Mutating an antibody Fv against a bacterial diguanylate cyclase

The target is a bacterial response regulator receiver modulated diguanylate cyclase, possibly just one domain of it. The binder is an antibody Fv with two chains, VH and VL.

Target sequence: MDTKKVVLVVDDVPEIIEVITTVLSRDNIESIVATSGHEGIDMAKKHKPNLILLDFKMPDMDGAETLQKLRQDPETKDIKVIFLTAFGDIKKLEMEMEPEHAAVIGNTPVLQKGGDIGVLRDTIRKYLEM

Starting design: VH: QVQLVESGGGVVRPGRSLRLSCAASGFTFSSSDMNWVRQAPGKGLEWVAYINSGGSSKYYRDSVKGRFTISRDDSKNTLYLQMNSLRTEDTAVYYCAREDLLKTSSGGYYFAMDVWGLGTTVTVSS VL: DIVMTQSPLSLSVTPGEPASISCRSSQSKLPAGKKLYVDWYLQKPGHSPQLLIYLISNRASGVPDRFSGSGSGTEYTLKISRVEAEDVGVYYCMQDDNGRYTFGQGTKLEIK

Predicted structure:
């Protein structure tokens, strides 16, 4: 019986990946890592994770573009996503975002990297219905 | 500055109950994993129970399963241990301990019990 | 259940001399190439335990560099390069086995 929840972490910063994967392991959550938007899409299709933690600012394909592509594909369109950002709230993120990406972000929840680790853990567990 | 203070210990007869409290200050209690560890008179340390941040995961040593319950109230910055059906072998000093996320020399991260309370004494005797 | 066995159970050391404490895990289901999650604690006389070493070899904040940890497989060692009077107390290893923790029986260190 497979009762373990799976989270895909898409981020190109090693320290962020280490913090998140350590925290997920403590909470008995399996993690899969991708270091680019393209790899993130491939891993989402292959593994069908329960949740994707998606870095917003990445080289080449940013988080908004990555989410857009995930939502366009029937195999991944329903996977839950939480954005990871350095900014801390959606308003500041919207000010720096290209207009064409604003509609994609919509109601997608956002978490600050380097913020309170307890809030990160609580939010992940909530979205995994744990 | 960081401090854990246990209370609620006492002398009770076998079969009775006690509730221990651990008051936390000087850190964000809600973000920390917590443990109870006990030490019988003249003996070594013995882990009792674990609770993660948020309280979704709880683990117990086998000898206390079904009798002890670990819990937390993050609004009060307090950890609890409810001890039911106490036995003479539960006699010990009970410590609470905070786990915090520590950076390793290799660049990874690891949870460890980095802050311990002062302890509260539980004596179970007829 | 995991058992952590410490050796020796008691040490008497002349100040300035080295000390070595070993800890062996009874865990038989260790995947190849894996290390156990092992921490070390010191309990000074009349005090609460304090973290010394976490994850085999990492010194906790404020712990002098004369303390070091090493190990692999089921064998782990705490070394003190030059014992000082303030090092007296009982040393415990501890294994974290997937959210269950097991302490060794303790090693009492005394000054000759």
């Amino acid at each position: 019986m497979d009762t373990k929840k799976v989270v895909l972490v898409v981020d190109d910063v090693p320290e962020i990946i280490e913090v998140i994967t350590t925290v997920l392991s403590r909470d008995n959550i399996e993690s899969i890592v991708a270091t680019s938007g393209h790899e993130g899409i491939d891993m989402a299709k292959k593994h069908k994770p329960n949740l994707i933690l998606l870095d917003f600012k990445m080289p080449d394909m940013d988080g908004a573009e990555t989410l857009q592509k995930l939502r366009q594909d029937p195999e991944t369109k329903d996977i839950k996503v939480i954005f990871l950002t350095a900014f801390g709230d959606i308003k500041k993120l919207e000010m720096e975002m290209e207009p064409e990406h604003a509609a994609v972000i919509g109601n997608t929840p956002v978490l600050q990297k380097g913020g309170d680790i307890g809030v990160l853990r609580d939010t992940i567990r909530k979205y995994l219905e744990m | 500055q960081v401090q854990l203070v246990e209370s609620g210990g006492g002398v009770v007869r076998p079969g009775r109950s006690l509730r221990l409290s651990c008051a936390a200050s000087g850190f964000t209690f809600s973000s920390s994993d917590m443990n109870w560890v006990r030490q019988a008179p003249g003996k070594g340390l013995e882990w009792v129970a674990y609770i993660n941040s948020g309280g979704s995961s709880k683990y117990y040593r086998d000898s206390v399963k079904g009798r002890f319950t670990i819990s937390r109230d993050d609004s009060k910055n307090t950890l609890y241990l409810q001890m039911n059906s106490l036995r003479t072998e539960d006699t010990a000093v009970y410590y609470c301990a905070r786990e915090d996320l520590l950076k390793t020399s290799s660049g990874g991260y690891y949870f460890a019990m980095d802050v311990w309370g002062l302890g509260t004494t539980v004596t179970v005797s007829s | 259940d995991i058992v952590m066995t410490q050796s020796p159970l008691s040490l008497s050391v002349t100040p300035g001399e080295p000390a070595s404490i070993s800890c062996r895990s009874s865990q038989s289901k260790l995947p190849a190439g894996k290390k156990l999650y092992v921490d070390w604690y010191l309990q000074k006389p009349g005090h609460s335990p304090q973290l010394l070493i976490y994850l085999i070899s990492n010194r906790a904040s404020g712990v002098p560099d004369r303390f070091s940890g090493s190990g692999s497989g089921t064998e782990y060692t705490l070394k003190i390069s030059r014992v000082e009077a303030e090092d007296v107390g009982v040393y415990y290893c501890m294994q974290d086995d997937n959210g269950r923790y097991t302490f060794g029986q303790g090693t009492k260190l005394e000054i000759k």

The site is mostly helical. One stretch of the target offers acidic E15 and E18, a small, largely nonpolar patch at V19, T22 and V23, and then S25, R26, D27 and the loop residue N28. A second runs from D116, in a loop, into a helix bearing I117, G118, R121 and R125.

Binder residues carry the prefix VH or VL, and unprefixed residues are the target's. Numbering runs sequentially along each chain and follows no antibody scheme. Each mutant is made from the baseline, the best design so far. All structures and outcomes here are model predictions, untested by experiment.

Problem: Is predicted binding better after VH F111Y, or not?

Solution: Not. It's predicted to be far worse. In the starting design, VH F111 in CDR-H3 rests against T22, V23 and R26. Tyrosine adds only a hydroxyl, yet the mutant cannot be placed reliably on the target. A polar ring tip may be costly here, though there are no dependable new contacts to show it.

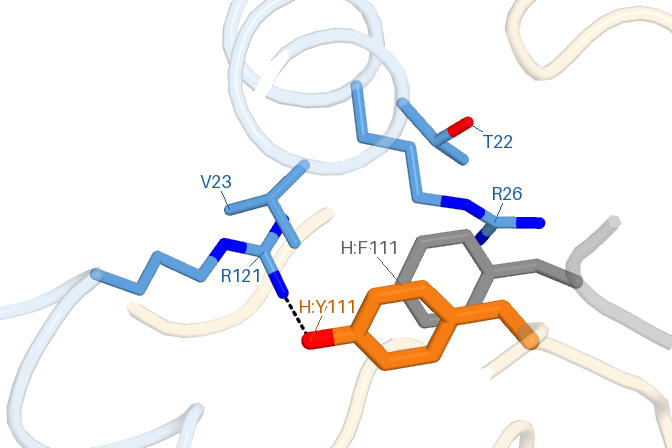
VH F111Y beside T22, V23, R26 and R121, with the old side chain gray, the new one orange and target residues blue. Here and below, any dashes link polar atoms that lie close in one sampled model; a bond that most other predictions lack is treated as absent in the text.

Problem: What is the verdict on VH F111L: a help, a hindrance, or neither?

Solution: A large hindrance to predicted binding. Leucine keeps the position hydrophobic, but the model finds no convincing complex. This suggests that T22, V23 and R26 suit a broad, flat ring better than a smaller, branched side chain.

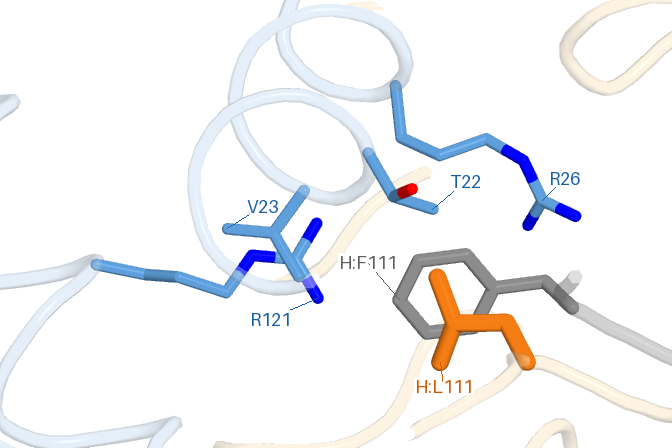
VH F111L with target T22, V23, R26 and R121.

Problem: Is binding to the target lower or higher after VH G54E?

Solution: Much lower, by prediction. VH G54 in CDR-H2 only grazes D122 and R125, and with glutamate the binder's placement becomes uncertain. The acid could in principle pair with R125, but it may instead repel D122, or the loop may need glycine's flexibility.

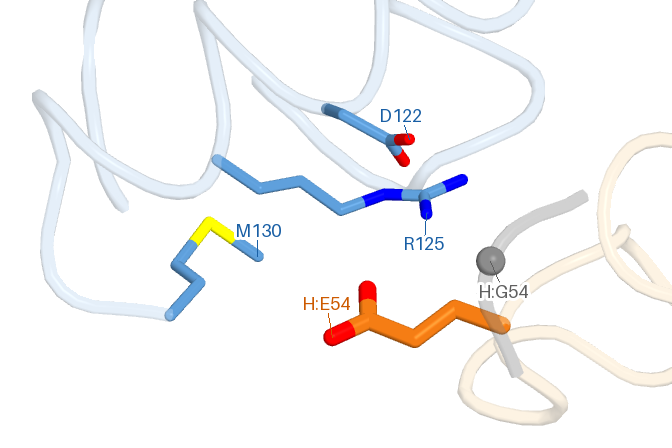
VH G54E with target D122, R125 and M130.

Problem: Would ordering VH G108F give a better binder than the baseline?

Solution: No, a far worse one is expected. VH G108 in CDR-H3 makes only glancing contact with E18, and the phenylalanine mutant has no trustworthy bound structure. A bulky nonpolar ring is plausibly a poor neighbour for that carboxylate.

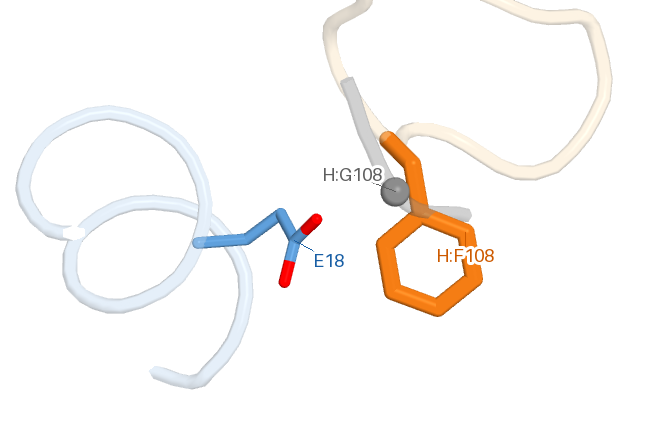
VH G108F near target E18.

Problem: Would the mutant with VH S53E and VH G108R bind more weakly than the baseline, or more strongly?

Solution: Much more weakly, the model predicts. VH S53 in CDR-H2 lies against R121 and hydrogen bonds to R125 through its backbone, while VH G108 sits near E18. Both new charges look complementary on paper, yet no reliable complex emerges. The contacts do not explain this, and neither mutation can be blamed alone.

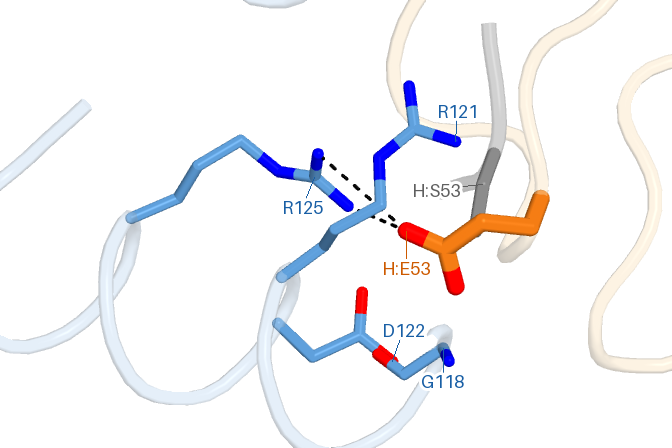
VH S53E with target G118, R121, D122 and R125.

Problem: If the baseline acquires VH F111W, which direction does binding move?

Solution: Sharply downward, as modelled. The packing of VH F111 against T22, V23 and R26 gives way to an uncertain pose. With tyrosine, leucine and tryptophan all faring badly, this spot appears selective for phenylalanine's size, shape and nonpolar edge. The starting design is still the baseline.

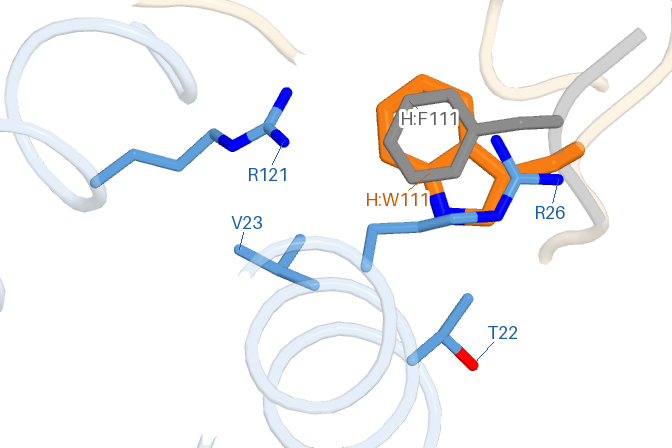
VH F111W with target T22, V23, R26 and R121.

Problem: Is predicted binding better after VH G108K together with VH Y109F, or not?

Solution: Better, yes, by prediction, and both mutations enter the baseline. Where glycine hardly reaches E18, VH K108 lies against it and forms a salt bridge. VH F109 gives up the tyrosine's hydrogen bond to E15 but keeps its packing against E15, E18, V19 and T22. Meanwhile VH K103 gains a salt bridge to E15.

Both target acids now have lysine partners, which probably accounts for the gain, although the two mutations are not tested separately. The earlier arginine at VH 108 comes paired with VH S53E, so it does not rule out positive charge here.

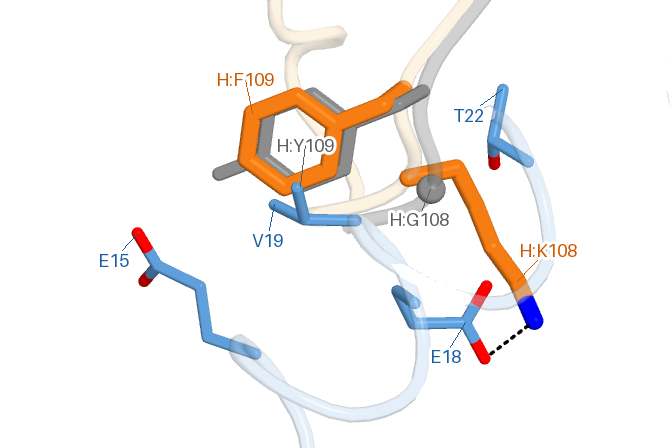
VH G108K and VH Y109F with target E15, E18, V19 and T22.

Problem: Is VH K108N a help, a hindrance, or neither for binding the target?

Solution: A hindrance in the model, so the lysine stays. Shorter, neutral asparagine loses the salt bridge and scarcely meets E18. Elsewhere, VH Y59 loses a hydrogen bond to N28 and VH F111 loses contact with V23. The result supports the idea that lysine's reach and charge matter at this position.

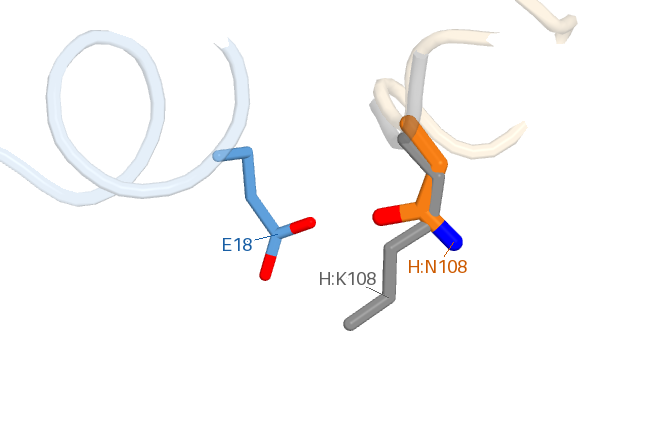
VH K108N near target E18.

Problem: Is binding lower or higher after VL Y101S?

Solution: Higher, as computed, and the mutation is carried forward. VL Y101 in CDR-L3 only brushes R26, and the serine has no consistent contact with the target. Nearby, however, VL N98 gains a hydrogen bond to the backbone of S25. The benefit seems indirect: removing a bulky ring may let the loop settle more favorably.

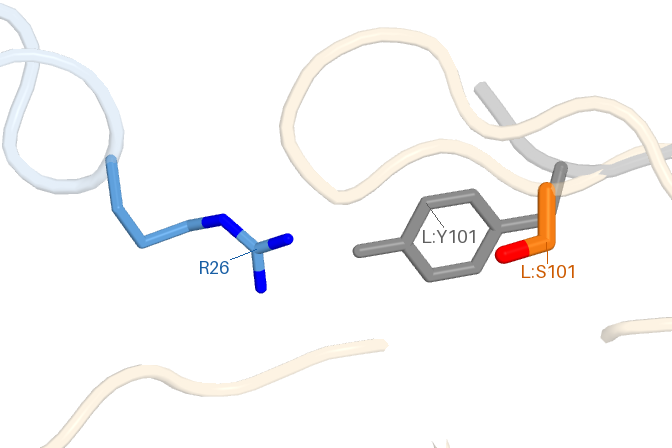
VL Y101S near target R26.

Problem: Would ordering VH D33R give a better binder than the baseline?

Solution: No, the prediction is a far worse binder. VH D33 in CDR-H1 forms salt bridges with both R26 and R121, linking the two stretches of the site. With arginine there is no credible pose. The charge reversal removes that pairing and probably adds repulsion and crowding beside the target's arginines.

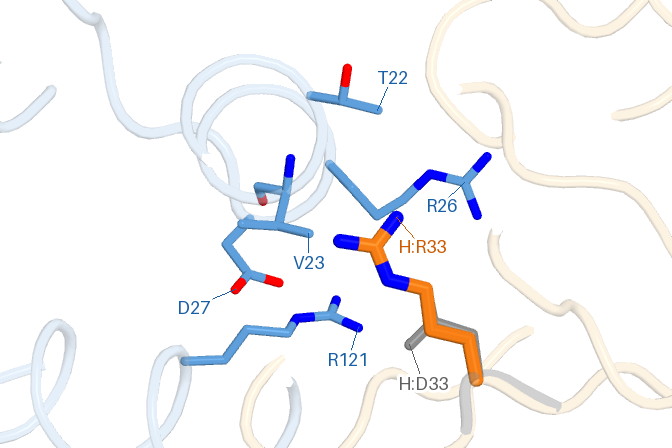
VH D33R overlaid on the baseline pose, with target T22, V23, R26, D27 and R121.

Problem: Would the mutant with VH F109G and VH F111Y bind more weakly than the baseline, or more strongly?

Solution: Far more weakly, according to the model. VH G109 makes a backbone hydrogen bond to T22, but the ring's packing across E15, E18, V19 and T22 is gone, as is the salt bridge from VH K108 to E18. VH Y111 keeps T22 and R26, loses V23 and hydrogen bonds to R121.

Further hydrogen bonds appear from VH S53 to R125 and from VL N98 to S25. They apparently cannot make up for the lost packing and charge pairing, though each mutation's share is unknown. Neither is kept.

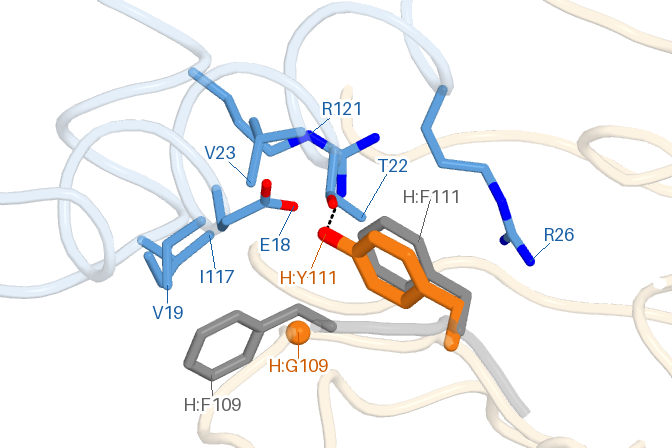
VH F109G and VH F111Y with target E18, V19, T22, V23, R26, I117 and R121.

Problem: If the baseline acquires VH Y59R and VH F111Y, which direction does binding move?

Solution: Downward, by prediction, so the baseline stands. VH Y59 in CDR-H2 hydrogen bonds to N28, whereas the arginine merely skims S25 and R26. VH Y111 retains T22, V23 and R26 and adds a hydrogen bond to R121, and VL N98 gains one to S25, but VH F109 loses its packing against E18 and T22. Tyrosine can therefore fit at VH 111, perhaps at a cost to neighbouring contacts. Either mutation could be responsible for the decline.

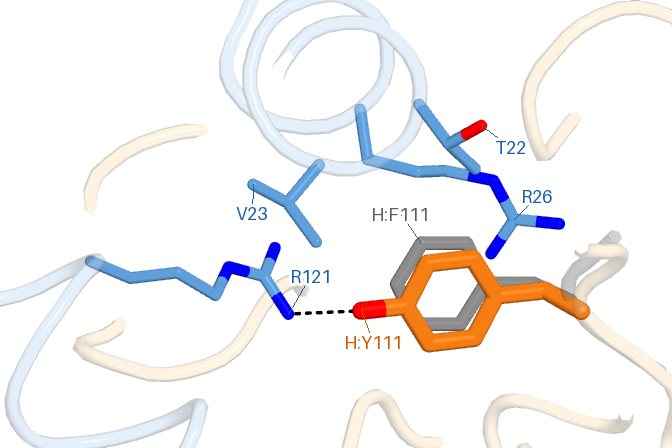
VH F111Y with target T22, V23, R26 and R121.

Problem: Is predicted binding better after VH G107D, or not?

Solution: Not better; it's predicted to be about the same, and the glycine stays. Glycine and aspartate alike make only marginal contact with E18, so this CDR-H3 position is probably too peripheral for the added charge to matter much.

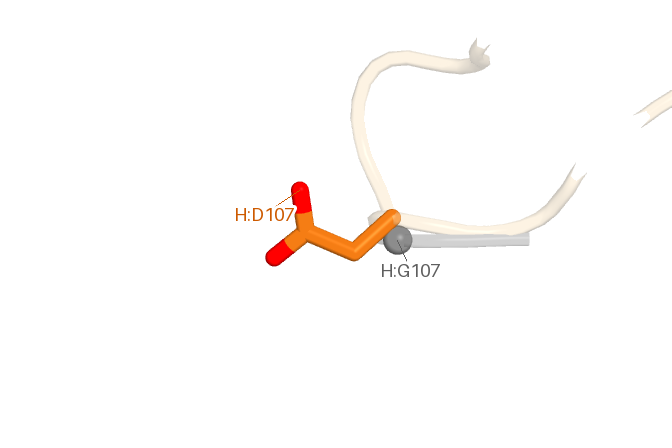
VH G107D, with no target residue close enough to be drawn.

Problem: What is the verdict on VH E99D: a help, a hindrance, or neither?

Solution: A help to predicted binding, and it joins the baseline. Aspartate is one methylene shorter than glutamate and keeps this CDR-H3 position's salt bridge to R26. The new contacts come from VL N98, which adds a hydrogen bond to S25 and settles against S25 and R26. The shorter acid may hold R26 in a way that lets CDR-L3 approach more closely.

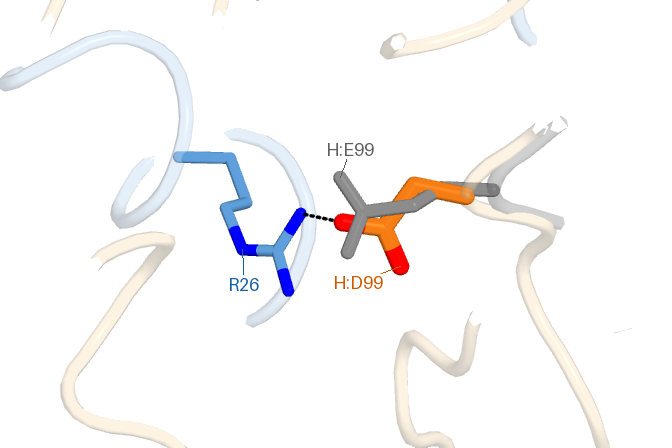
VH E99D near target R26.

The best design overall carries VH E99D, VH G108K, VH Y109F and VL Y101S. It is predicted to bind far better than the start, with moderate confidence in the modelled interface.

Final design: VH: QVQLVESGGGVVRPGRSLRLSCAASGFTFSSSDMNWVRQAPGKGLEWVAYINSGGSSKYYRDSVKGRFTISRDDSKNTLYLQMNSLRTEDTAVYYCARDDLLKTSSGKFYFAMDVWGLGTTVTVSS VL: DIVMTQSPLSLSVTPGEPASISCRSSQSKLPAGKKLYVDWYLQKPGHSPQLLIYLISNRASGVPDRFSGSGSGTEYTLKISRVEAEDVGVYYCMQDDNGRSTFGQGTKLEIK

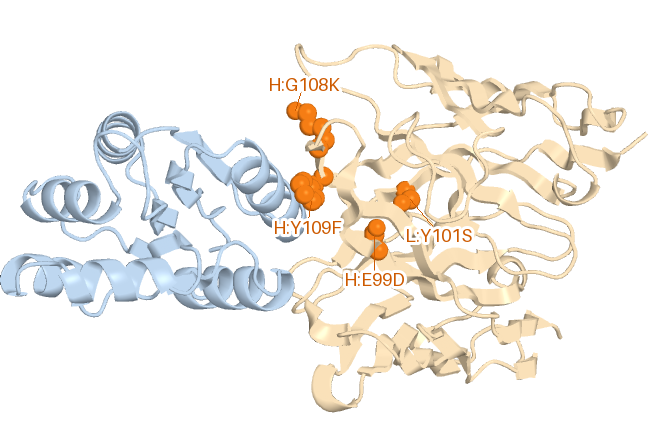
The whole final complex, with the target pale blue, the binder pale orange and side chains that differ from the start as orange spheres.

For this target, the predictions favor acids around R26. VH D33, VH D99 and VL D96 all pair with it, VH Y50 lies against it, and VH D33 also reaches R121. At the acidic end of the site they favor lysines, with VH K103 facing E15 and VH K108 facing E18. Between these charges, VH L101, VH F109 and VH F111 cover the surface around T22 with nonpolar side chains. Hydrogen bonds complete the interface, from VH S31 to D116, VH N52 to D27, the VH S53 backbone to R125 and VL N98 to S25, the last apparently helped by a small residue at VL 101.

The predictions argue against replacing VH F111, reversing the charge at VH 33, putting glutamate at VH 54, or using phenylalanine or asparagine at VH 108. On the less certain evidence of double mutants, they also favor keeping VH S53, VH Y59 and the ring at VH 109, and they discourage trading established packing for extra hydrogen bonds.